# Substitutions in a minibinder against a heavy metal-binding domain-containing protein

The target was a heavy metal-binding domain-containing protein from Carnobacteriaceae, or possibly one domain of it.

Target sequence: MMLLTTTEHVVGYTIQKYCDVVFGEMMGFVEGLVDVAMDETELSDIREAAYLEMCMKASDLDANGIIGIRVHYQLLACGKVFVSCCGTAVKIEKA

Starting binder: NEVDAMIKKIARLIRFLLKQLKEVEEEGGDEEKKAAIGRMIRFHIRQAAKAGGPEAVERLLSLV

Modelled complex:
């Protein structure tokens, strides 16, 4: 299971390797943005999809953690939402 | 083309989700985790449909 954190360290773990910076991005539609009756579930799904891409790239590097995660949201025209995230893929081990 | 690039990216993500699902099954089949993975797969299929209709979904499923 991939450990995710916004912090640079995880208490009880040591960083064995700094693999690389990884990014995840997802563009989606939220029908409620135009209609005020917004469905928060759709926005959450878009964010989770961005995280999934980031995790996939970290997994490709044989990482088991991502530290220093940052997330950005951009509302676009016609009900589009763009979510991007980045972090540092690391190999960590219990101290 | 933009739709085709999106479909290929989504296909990779679904394959990754299917790998995670297999791992969850091997670890005892946590039903909550399986449900979350299934929801995300359906989300990706829905995004393909929104971007390119039934043909995009068919293309996506052929890559998975």
């Amino acid at each position: 299971m991939m450990l995710l954190t916004t912090t640079e360290h995880v208490v009880g773990y040591t960083i064995q390797k700094y693999c690389d910076v990884v990014f995840g991005e997802m563009m989606g539609f939220v029908e409620g943005l135009v209609d005020v009756a917004m469905d928060e579930t759709e926005l959450s799904d878009i964010r989770e999809a961005a995280y999934l891409e980031m995790c996939m790239k970290a997994s490709d590097l044989d990482a088991n953690g991502i530290i220093g995660i940052r997330v950005h949201y951009q509302l676009l025209a016609c009900g589009k939402v763009f979510v991007s995230c980045c972090g540092t893929a690391v190999k960590i081990e219990k101290a | 083309n933009e739709v085709d690039a999106m479909i290929k990216k989504i296909a990779r993500l679904i394959r990754f989700l299917l790998k995670q699902l297999k791992e969850v099954e091997e670890e005892g089949g946590d039903e909550e985790k399986k449900a979350a993975i299934g929801r995300m797969i359906r989300f990706h299929i829905r995004q393909a449909a929104k971007a390119g209709g039934p043909e995009a979904v068919e293309r996506l499923l052929s890559l998975v």

All structures and outcomes here were predicted by a model, and none was tested experimentally.

## Along the target's helix

The first round tried F16->I in the binder's first helix, where the phenylalanine lay against target L52, C55, M56 and S59. With this substitution, affinity was predicted to decrease relative to the starting design, which served as the baseline. The variant could not be placed on the target with confidence. Isoleucine is smaller and branches close to the backbone, so it probably could not cover the patch that the flat ring had spanned.

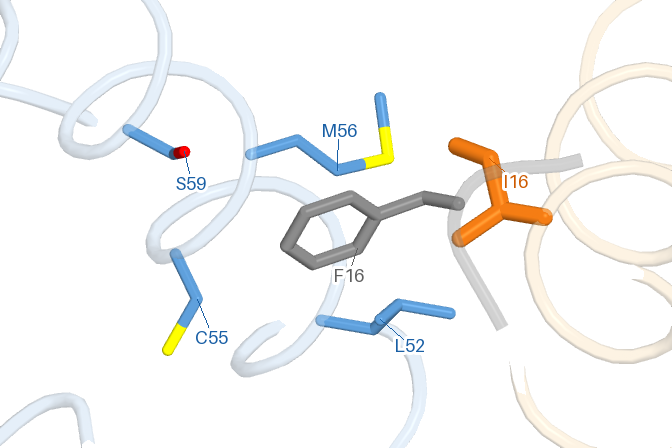
Binder F16->I beside target L52, C55, M56 and S59, with the old side chain gray, the new one orange and the target residues blue. Only one of the repeated predictions is pictured each time, with dashes for its possible hydrogen bonds; some don't hold up in repeat predictions, and the text doesn't count them.

Round 2 made Q20->F one turn further along, where the binder's glutamine only grazed target L52. With phenylalanine built in, the target was expected to find the binder a looser partner. No reliable binding geometry emerged, so the contacts could not explain why a ring was unwelcome next to that leucine.

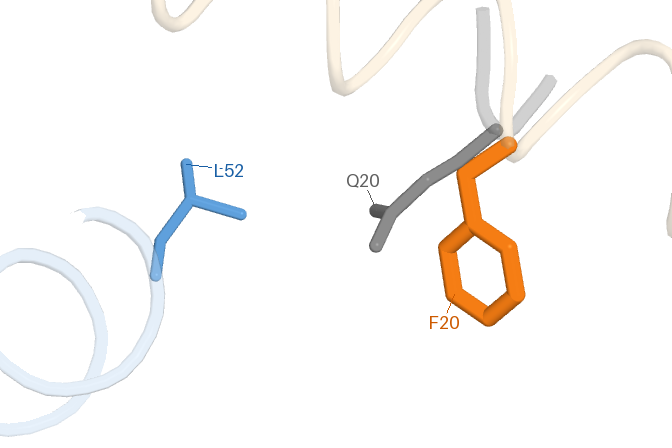
Binder Q20->F beside target L52.

Round 3 tested R12->K. The binder's arginine rested on target M56 and formed a salt bridge with target D60. Following the substitution, modelled binding was about as strong as before, and the baseline was kept. Lysine retained the M56 contact without the bridge, while binder K9 lost its packing against target E53. The bridge to D60 therefore seemed to contribute little.

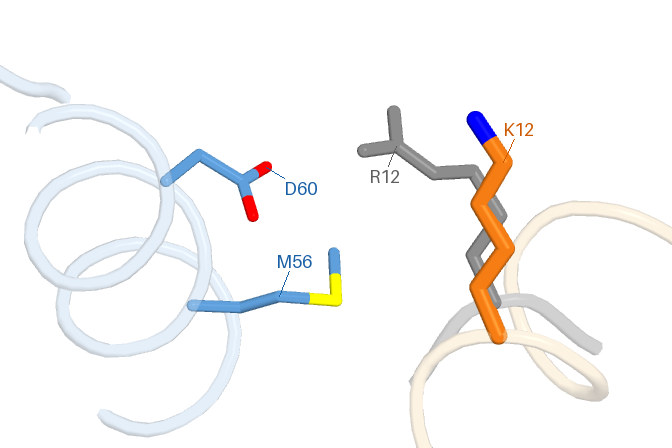
Binder R12->K with target M56 and D60.

Round 4 made L13->V at a binder leucine seated among target L52, E53 and M56. The prediction flagged it as probably looser than the baseline. Its position on the target was uncertain, but valine has a shorter reach than leucine and is less comfortable in a helix, and either could have mattered.

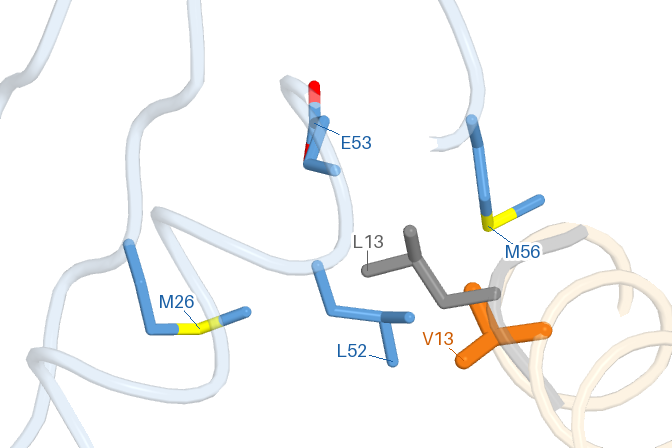
Binder L13->V with target M26, L52, E53 and M56.

Round 5 moved to the binder's second helix with M40->R. The methionine lay across target D45, E48 and A49. With arginine there, affinity was expected to fall. The model found no convincing arrangement of the complex. Although the nearby acids might seem to invite a positive charge, methionine probably fitted against their carbon atoms and the small A49, where a bulky charged group would be hard to bury.

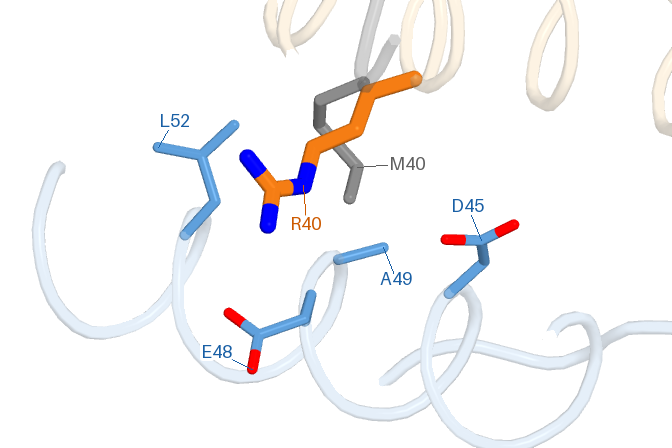
Binder M40->R with target D45, E48, A49 and L52.

Round 6 tried F16->L, again replacing the binder ring that covered target L52, C55, M56 and S59. This made the binder a looser partner in the prediction, and its placement was unresolved. Leucine suits a helix well, so isoleucine's branching was unlikely to be the whole story in the first round. The size or flatness of the ring seemed to matter.

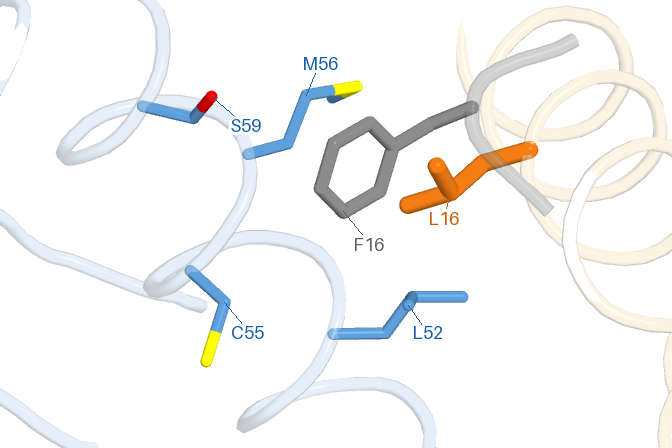
Binder F16->L with target L52, C55, M56 and S59.

Round 7 introduced R39->E at a binder arginine that formed salt bridges with target D45 and E48. After this charge reversal, computed binding was weaker. There was no dependable bound structure to inspect, but a carboxylate facing those acids would probably have turned attraction into repulsion.

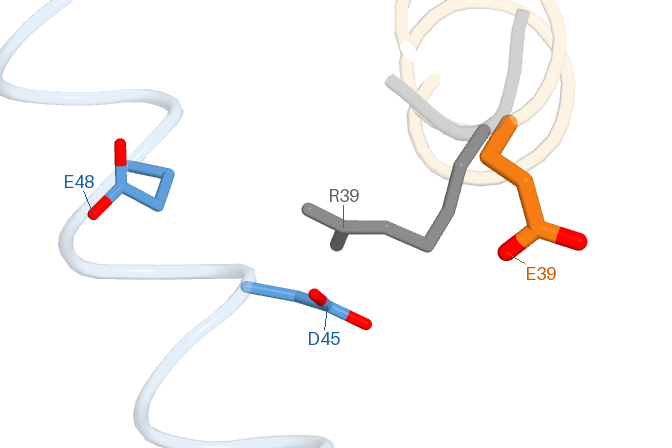
Binder R39->E with target D45 and E48.

Round 8 made F16->D, putting an acid in place of the binder ring over target L52, C55, M56 and S59. It was flagged as probably far looser than the baseline, and the model could not settle on how it sat. Aspartate would both give up the nonpolar surface and bring a charge to a largely greasy patch, which plausibly explained a heavier penalty than for isoleucine or leucine.

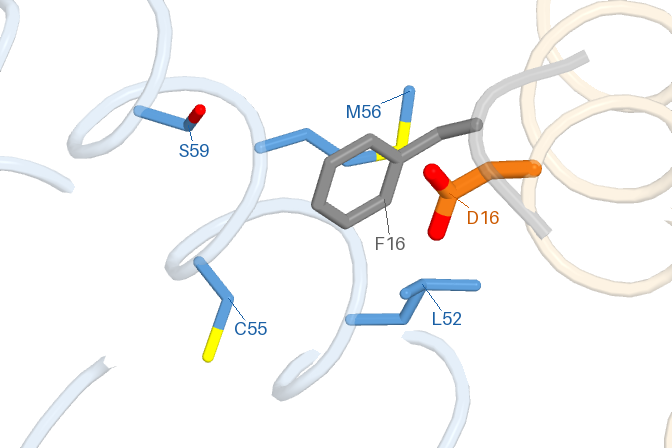
Binder F16->D with target L52, C55, M56 and S59.

## Around target A49 and L52

Round 9 tested H44->L in the binder's second helix, where the histidine leaned on target A49. With this substitution, affinity was predicted to increase, and the variant became the baseline.

The leucine only brushed target M26 and A49. Elsewhere, binder K50 came to rest on target F29, and binder F43 lost its contact with A49. Such light contacts from L44 did not explain the gain by themselves. Removing a polar ring from nonpolar surroundings may have let the helix settle differently, toward the target's strand.

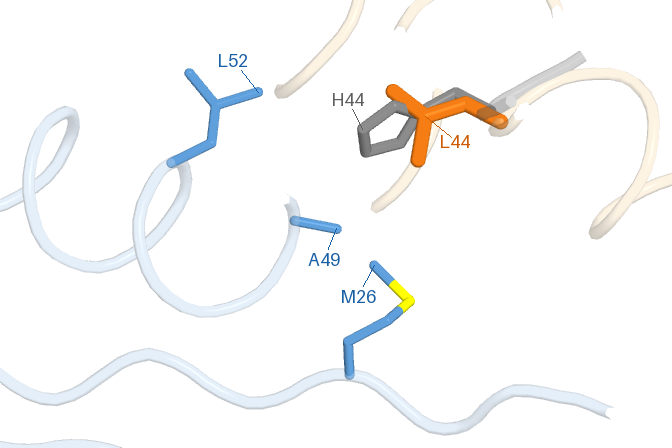
Binder H44->L with target M26, A49 and L52.

Round 10, with L44 carried forward, made L17->Y at a binder leucine that touched target L52. With tyrosine installed, the target was predicted to find the binder a looser partner. Y17 still met L52, and binder Q47 reached target G28, but binder L13 lost target M56 and binder F16 lost target C55 and S59. The larger ring probably wedged its neighbors away from the surface.

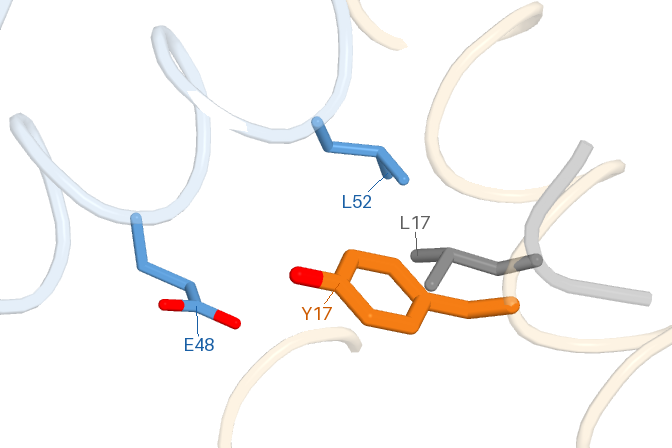
Binder L17->Y with target E48 and L52.

Round 11 tried L13->G at the binder side chain lying on target L52, E53 and M56. Following this change, modelled binding was far weaker. Glycine made only glancing contact with L52 and M56, and binder F16 came away from target S59. The likely costs were a hollow in the interface and a more flexible helix.

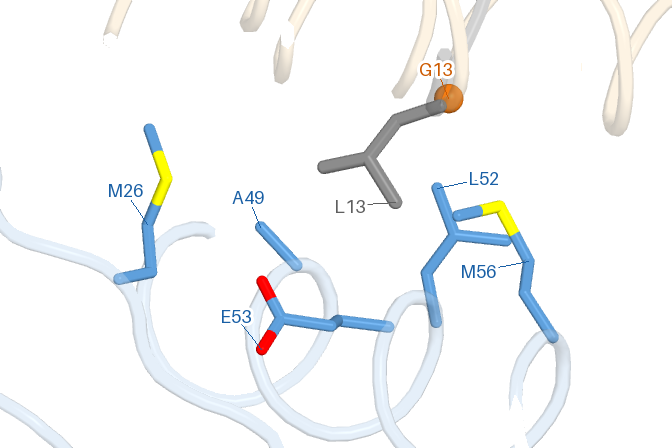
Binder L13->G with target M26, A49, L52, E53 and M56.

Round 12 repeated L13->V, now on the L44 baseline, where binder L13 still contacted target L52, E53 and M56. The prediction again marked it as probably looser.

This time the contacts could be read, and valine held only L52. Binder K9 gained a salt bridge to target E25 and contact with M26, and binder Q47 met target G28. However, binder F16 lost target S59, and binder M40 lost target A49. Together with the glycine result, this suggested that the site needed leucine's full reach, with the penalty growing as the side chain shrank.

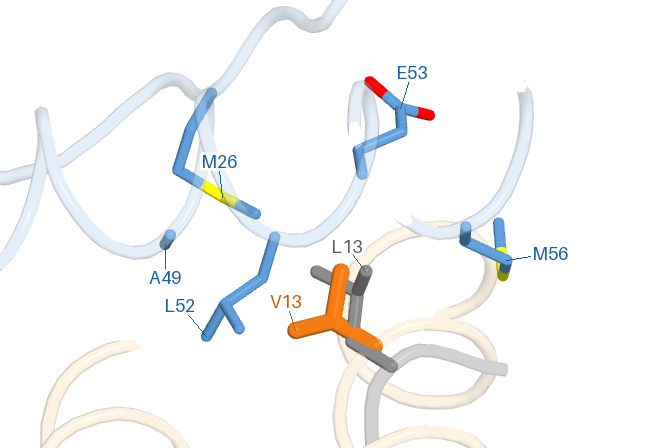
Binder L13->V with target M26, A49, L52, E53 and M56.

## The target's strand from E25 to F29

Round 13 made K9->H. The binder's lysine linked strand and helix on the target, hydrogen bonding to the backbone of E25 while lying against E53 and forming a salt bridge with it. With histidine there, affinity was expected to drop sharply.

H9 touched E53 and hydrogen bonded to it, but the salt bridge and the bond to E25 were gone. Binder L44 and Q47 gained contacts with target M26 and G28, respectively, whereas binder R12 and L13 lost target M56 and binder F16 lost target C55. A shorter, mostly neutral side chain apparently could not replace lysine's long, charged arm.

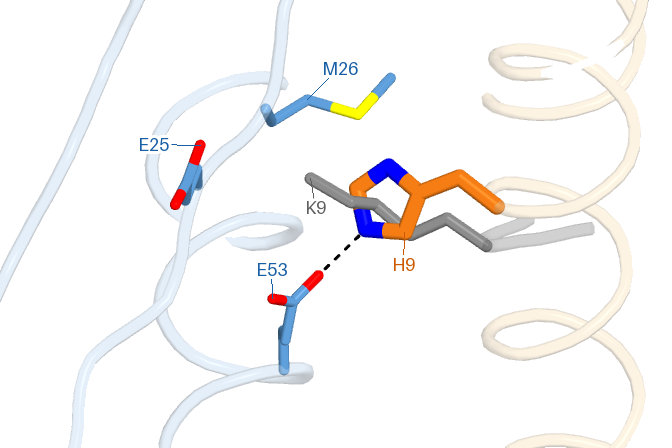
Binder K9->H with target E25, M26 and E53.

Round 14 tested K50->L, where the binder's lysine lay on target F29. Building in leucine gave the target a looser predicted partner. L50 also lay on F29, so the contacts left the result unexplained. Lysine may have suited this spot because it offers an aromatic ring both a hydrocarbon stem and a positive tip.

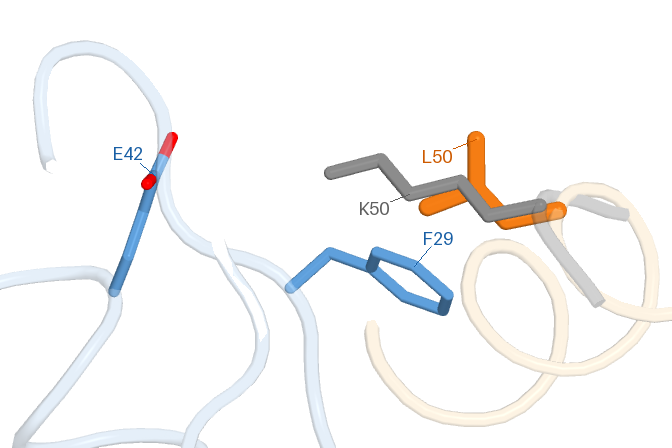
Binder K50->L with target F29 and E42.

Round 15 introduced M6->Y near the start of the binder's first helix, where methionine just skimmed target M27. Following the substitution, computed binding was far stronger, and the design carrying Y6 and L44 became the baseline.

The tyrosine spread over target M26, M27 and F29 and hydrogen bonded to the backbone of M27. Binder A51 also met F29, although binder L13 lost target M56. Tyrosine probably suited the strand because it could serve both kinds of surface there, with a broad ring for the nonpolar side chains and a hydroxyl for the main chain.

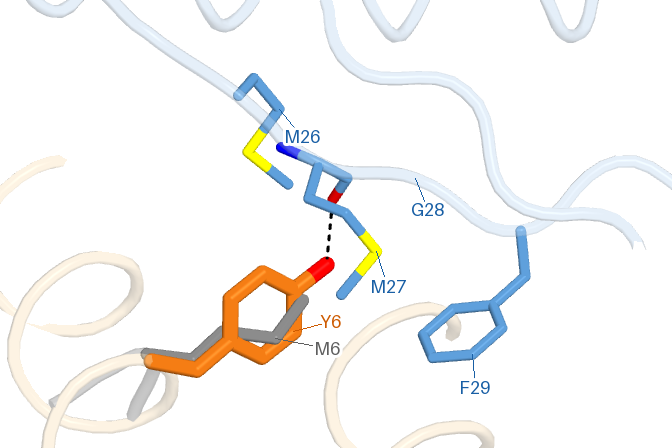
Binder M6->Y with target M26, M27, G28 and F29.

Round 16 made Y6->S, exchanging the binder tyrosine that covered target M26, M27 and F29 and bonded to the M27 backbone. It was flagged as probably far looser than the baseline. Serine held no lasting contact with the target. Binder A51 lost target F29 and binder K33 lost target M1, while binder L13 regained target M56. A hydroxyl on a short side chain was apparently no substitute, though this round could not separate the value of the ring from that of its hydrogen bond.

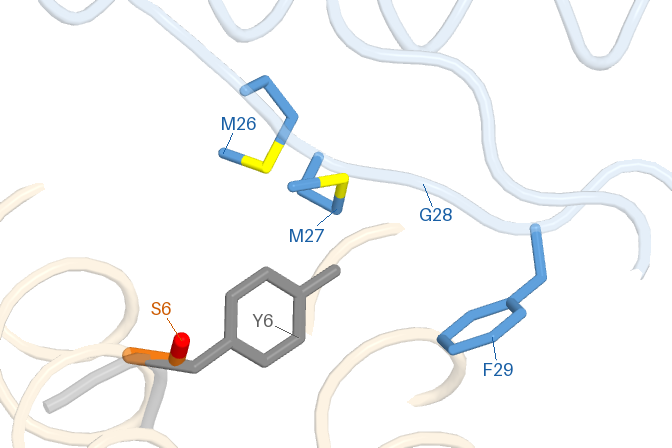
Binder Y6->S with target M26, M27, G28 and F29.

## The rim near target L52, M1 and D45

Round 17 tried Q20->L at the binder glutamine that lightly touched target L52. With leucine there, affinity was predicted to stay about the same, so the baseline kept glutamine. L20 was just as marginal against L52, and binder K33 lost target M1. Since phenylalanine had not helped on the starting design either, extra hydrophobic surface seemed to have little to gain here.

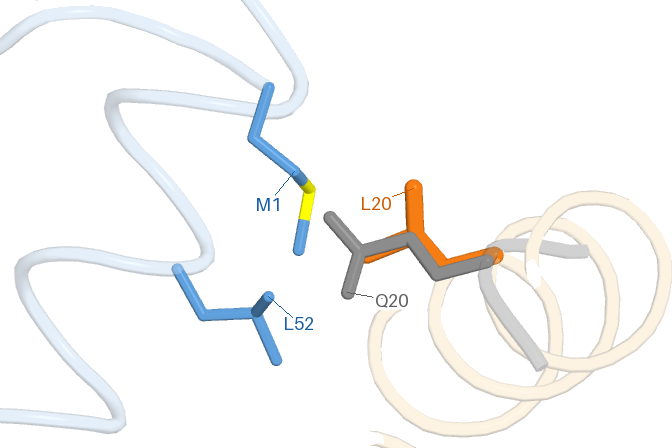
Binder Q20->L with target M1 and L52.

Round 18 tested K33->Y in the binder's second helix, where lysine rested against M1 in a target loop. With tyrosine built in, the binder was expected to be a looser partner. Y33 kept the M1 contact, but binder F16 lost target C55. A small shift of the binder might have been responsible, though the local contacts offered no clear cause.

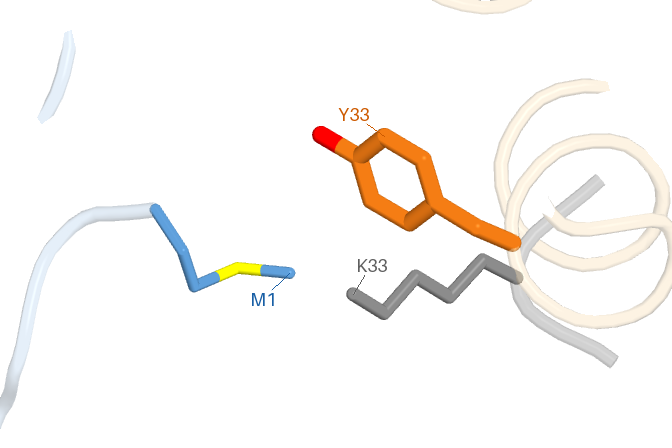
Binder K33->Y beside target M1.

Round 19 made R39->H. In this baseline, the binder's arginine formed a salt bridge with target D45 but no longer with E48. Following the substitution, the binder was predicted to bind more strongly, and histidine was kept.

H39 hydrogen bonded to D45 and also nestled against it. A compact hydrogen bond donor may have fitted that acid more closely than the long, mobile arginine. Alongside the earlier glutamate result, this suggested that the position needed a partner for D45, but not necessarily a full positive charge.

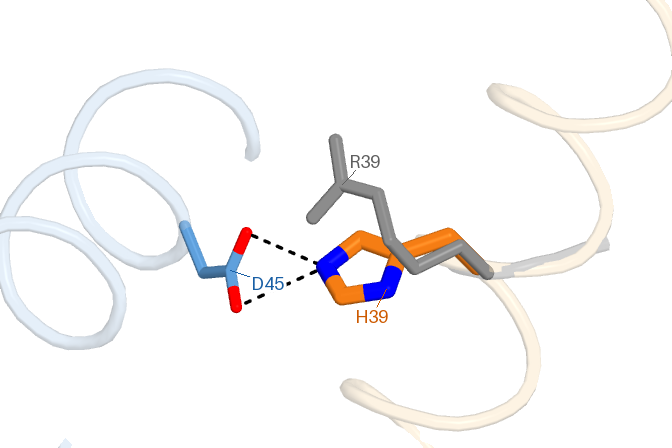
Binder R39->H beside target D45.

## The interface as a whole

The best design carried M6->Y + R39->H + H44->L. It was predicted to bind far better than the starting design, and its interface was modelled with confidence.

Final binder: NEVDAYIKKIARLIRFLLKQLKEVEEEGGDEEKKAAIGHMIRFLIRQAAKAGGPEAVERLLSLV

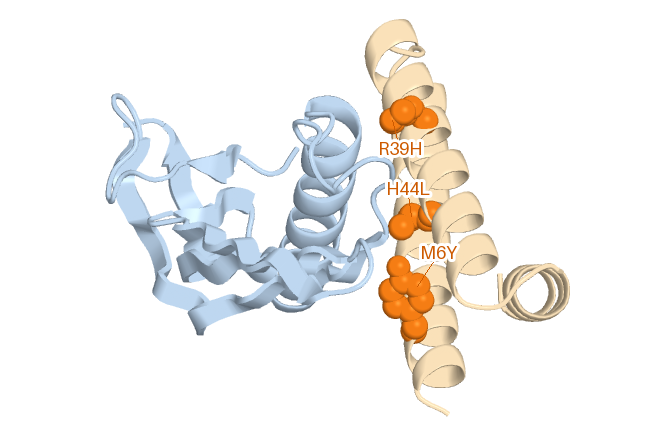
The whole final complex, with the target pale blue, the binder pale orange and the side chains that differ from the start shown as orange spheres.

On the target's helix, the predictions favored a closely fitted hydrophobic center. That meant an aromatic ring at binder position 16 over target L52, C55, M56 and S59, a full-length leucine at 13, and leucine rather than tyrosine at 17. Binder M40 extended this surface over target E48 and A49, and binder F43, which was never varied, covered target D45 and I46. Leucine was preferred to histidine at binder position 44.

Along the target's strand, they favored tyrosine at binder position 6, combining broad contact with a backbone hydrogen bond, and lysine at 9, tying the target's E25 backbone to E53. In the final model, binder Q47 touched target M26 and bonded to the F29 backbone. Binder K50 and A51 both lay on F29, with K50 also forming a salt bridge to target E31. Opposite target D45, the preference at binder position 39 was for a hydrogen bond donor, with histidine the best of those tried.

The predictions disfavored shrinking binder positions 6, 13 or 16, replacing K9 with histidine, placing an acid at 16 or 39, and putting arginine at 40. Binder position 12 tolerated lysine and position 20 tolerated leucine, but rings at 17, 20 or 33 and leucine at 50 all lowered predicted binding. An added aromatic ring paid off most where it could both cover nonpolar side chains and hydrogen bond to the target's backbone.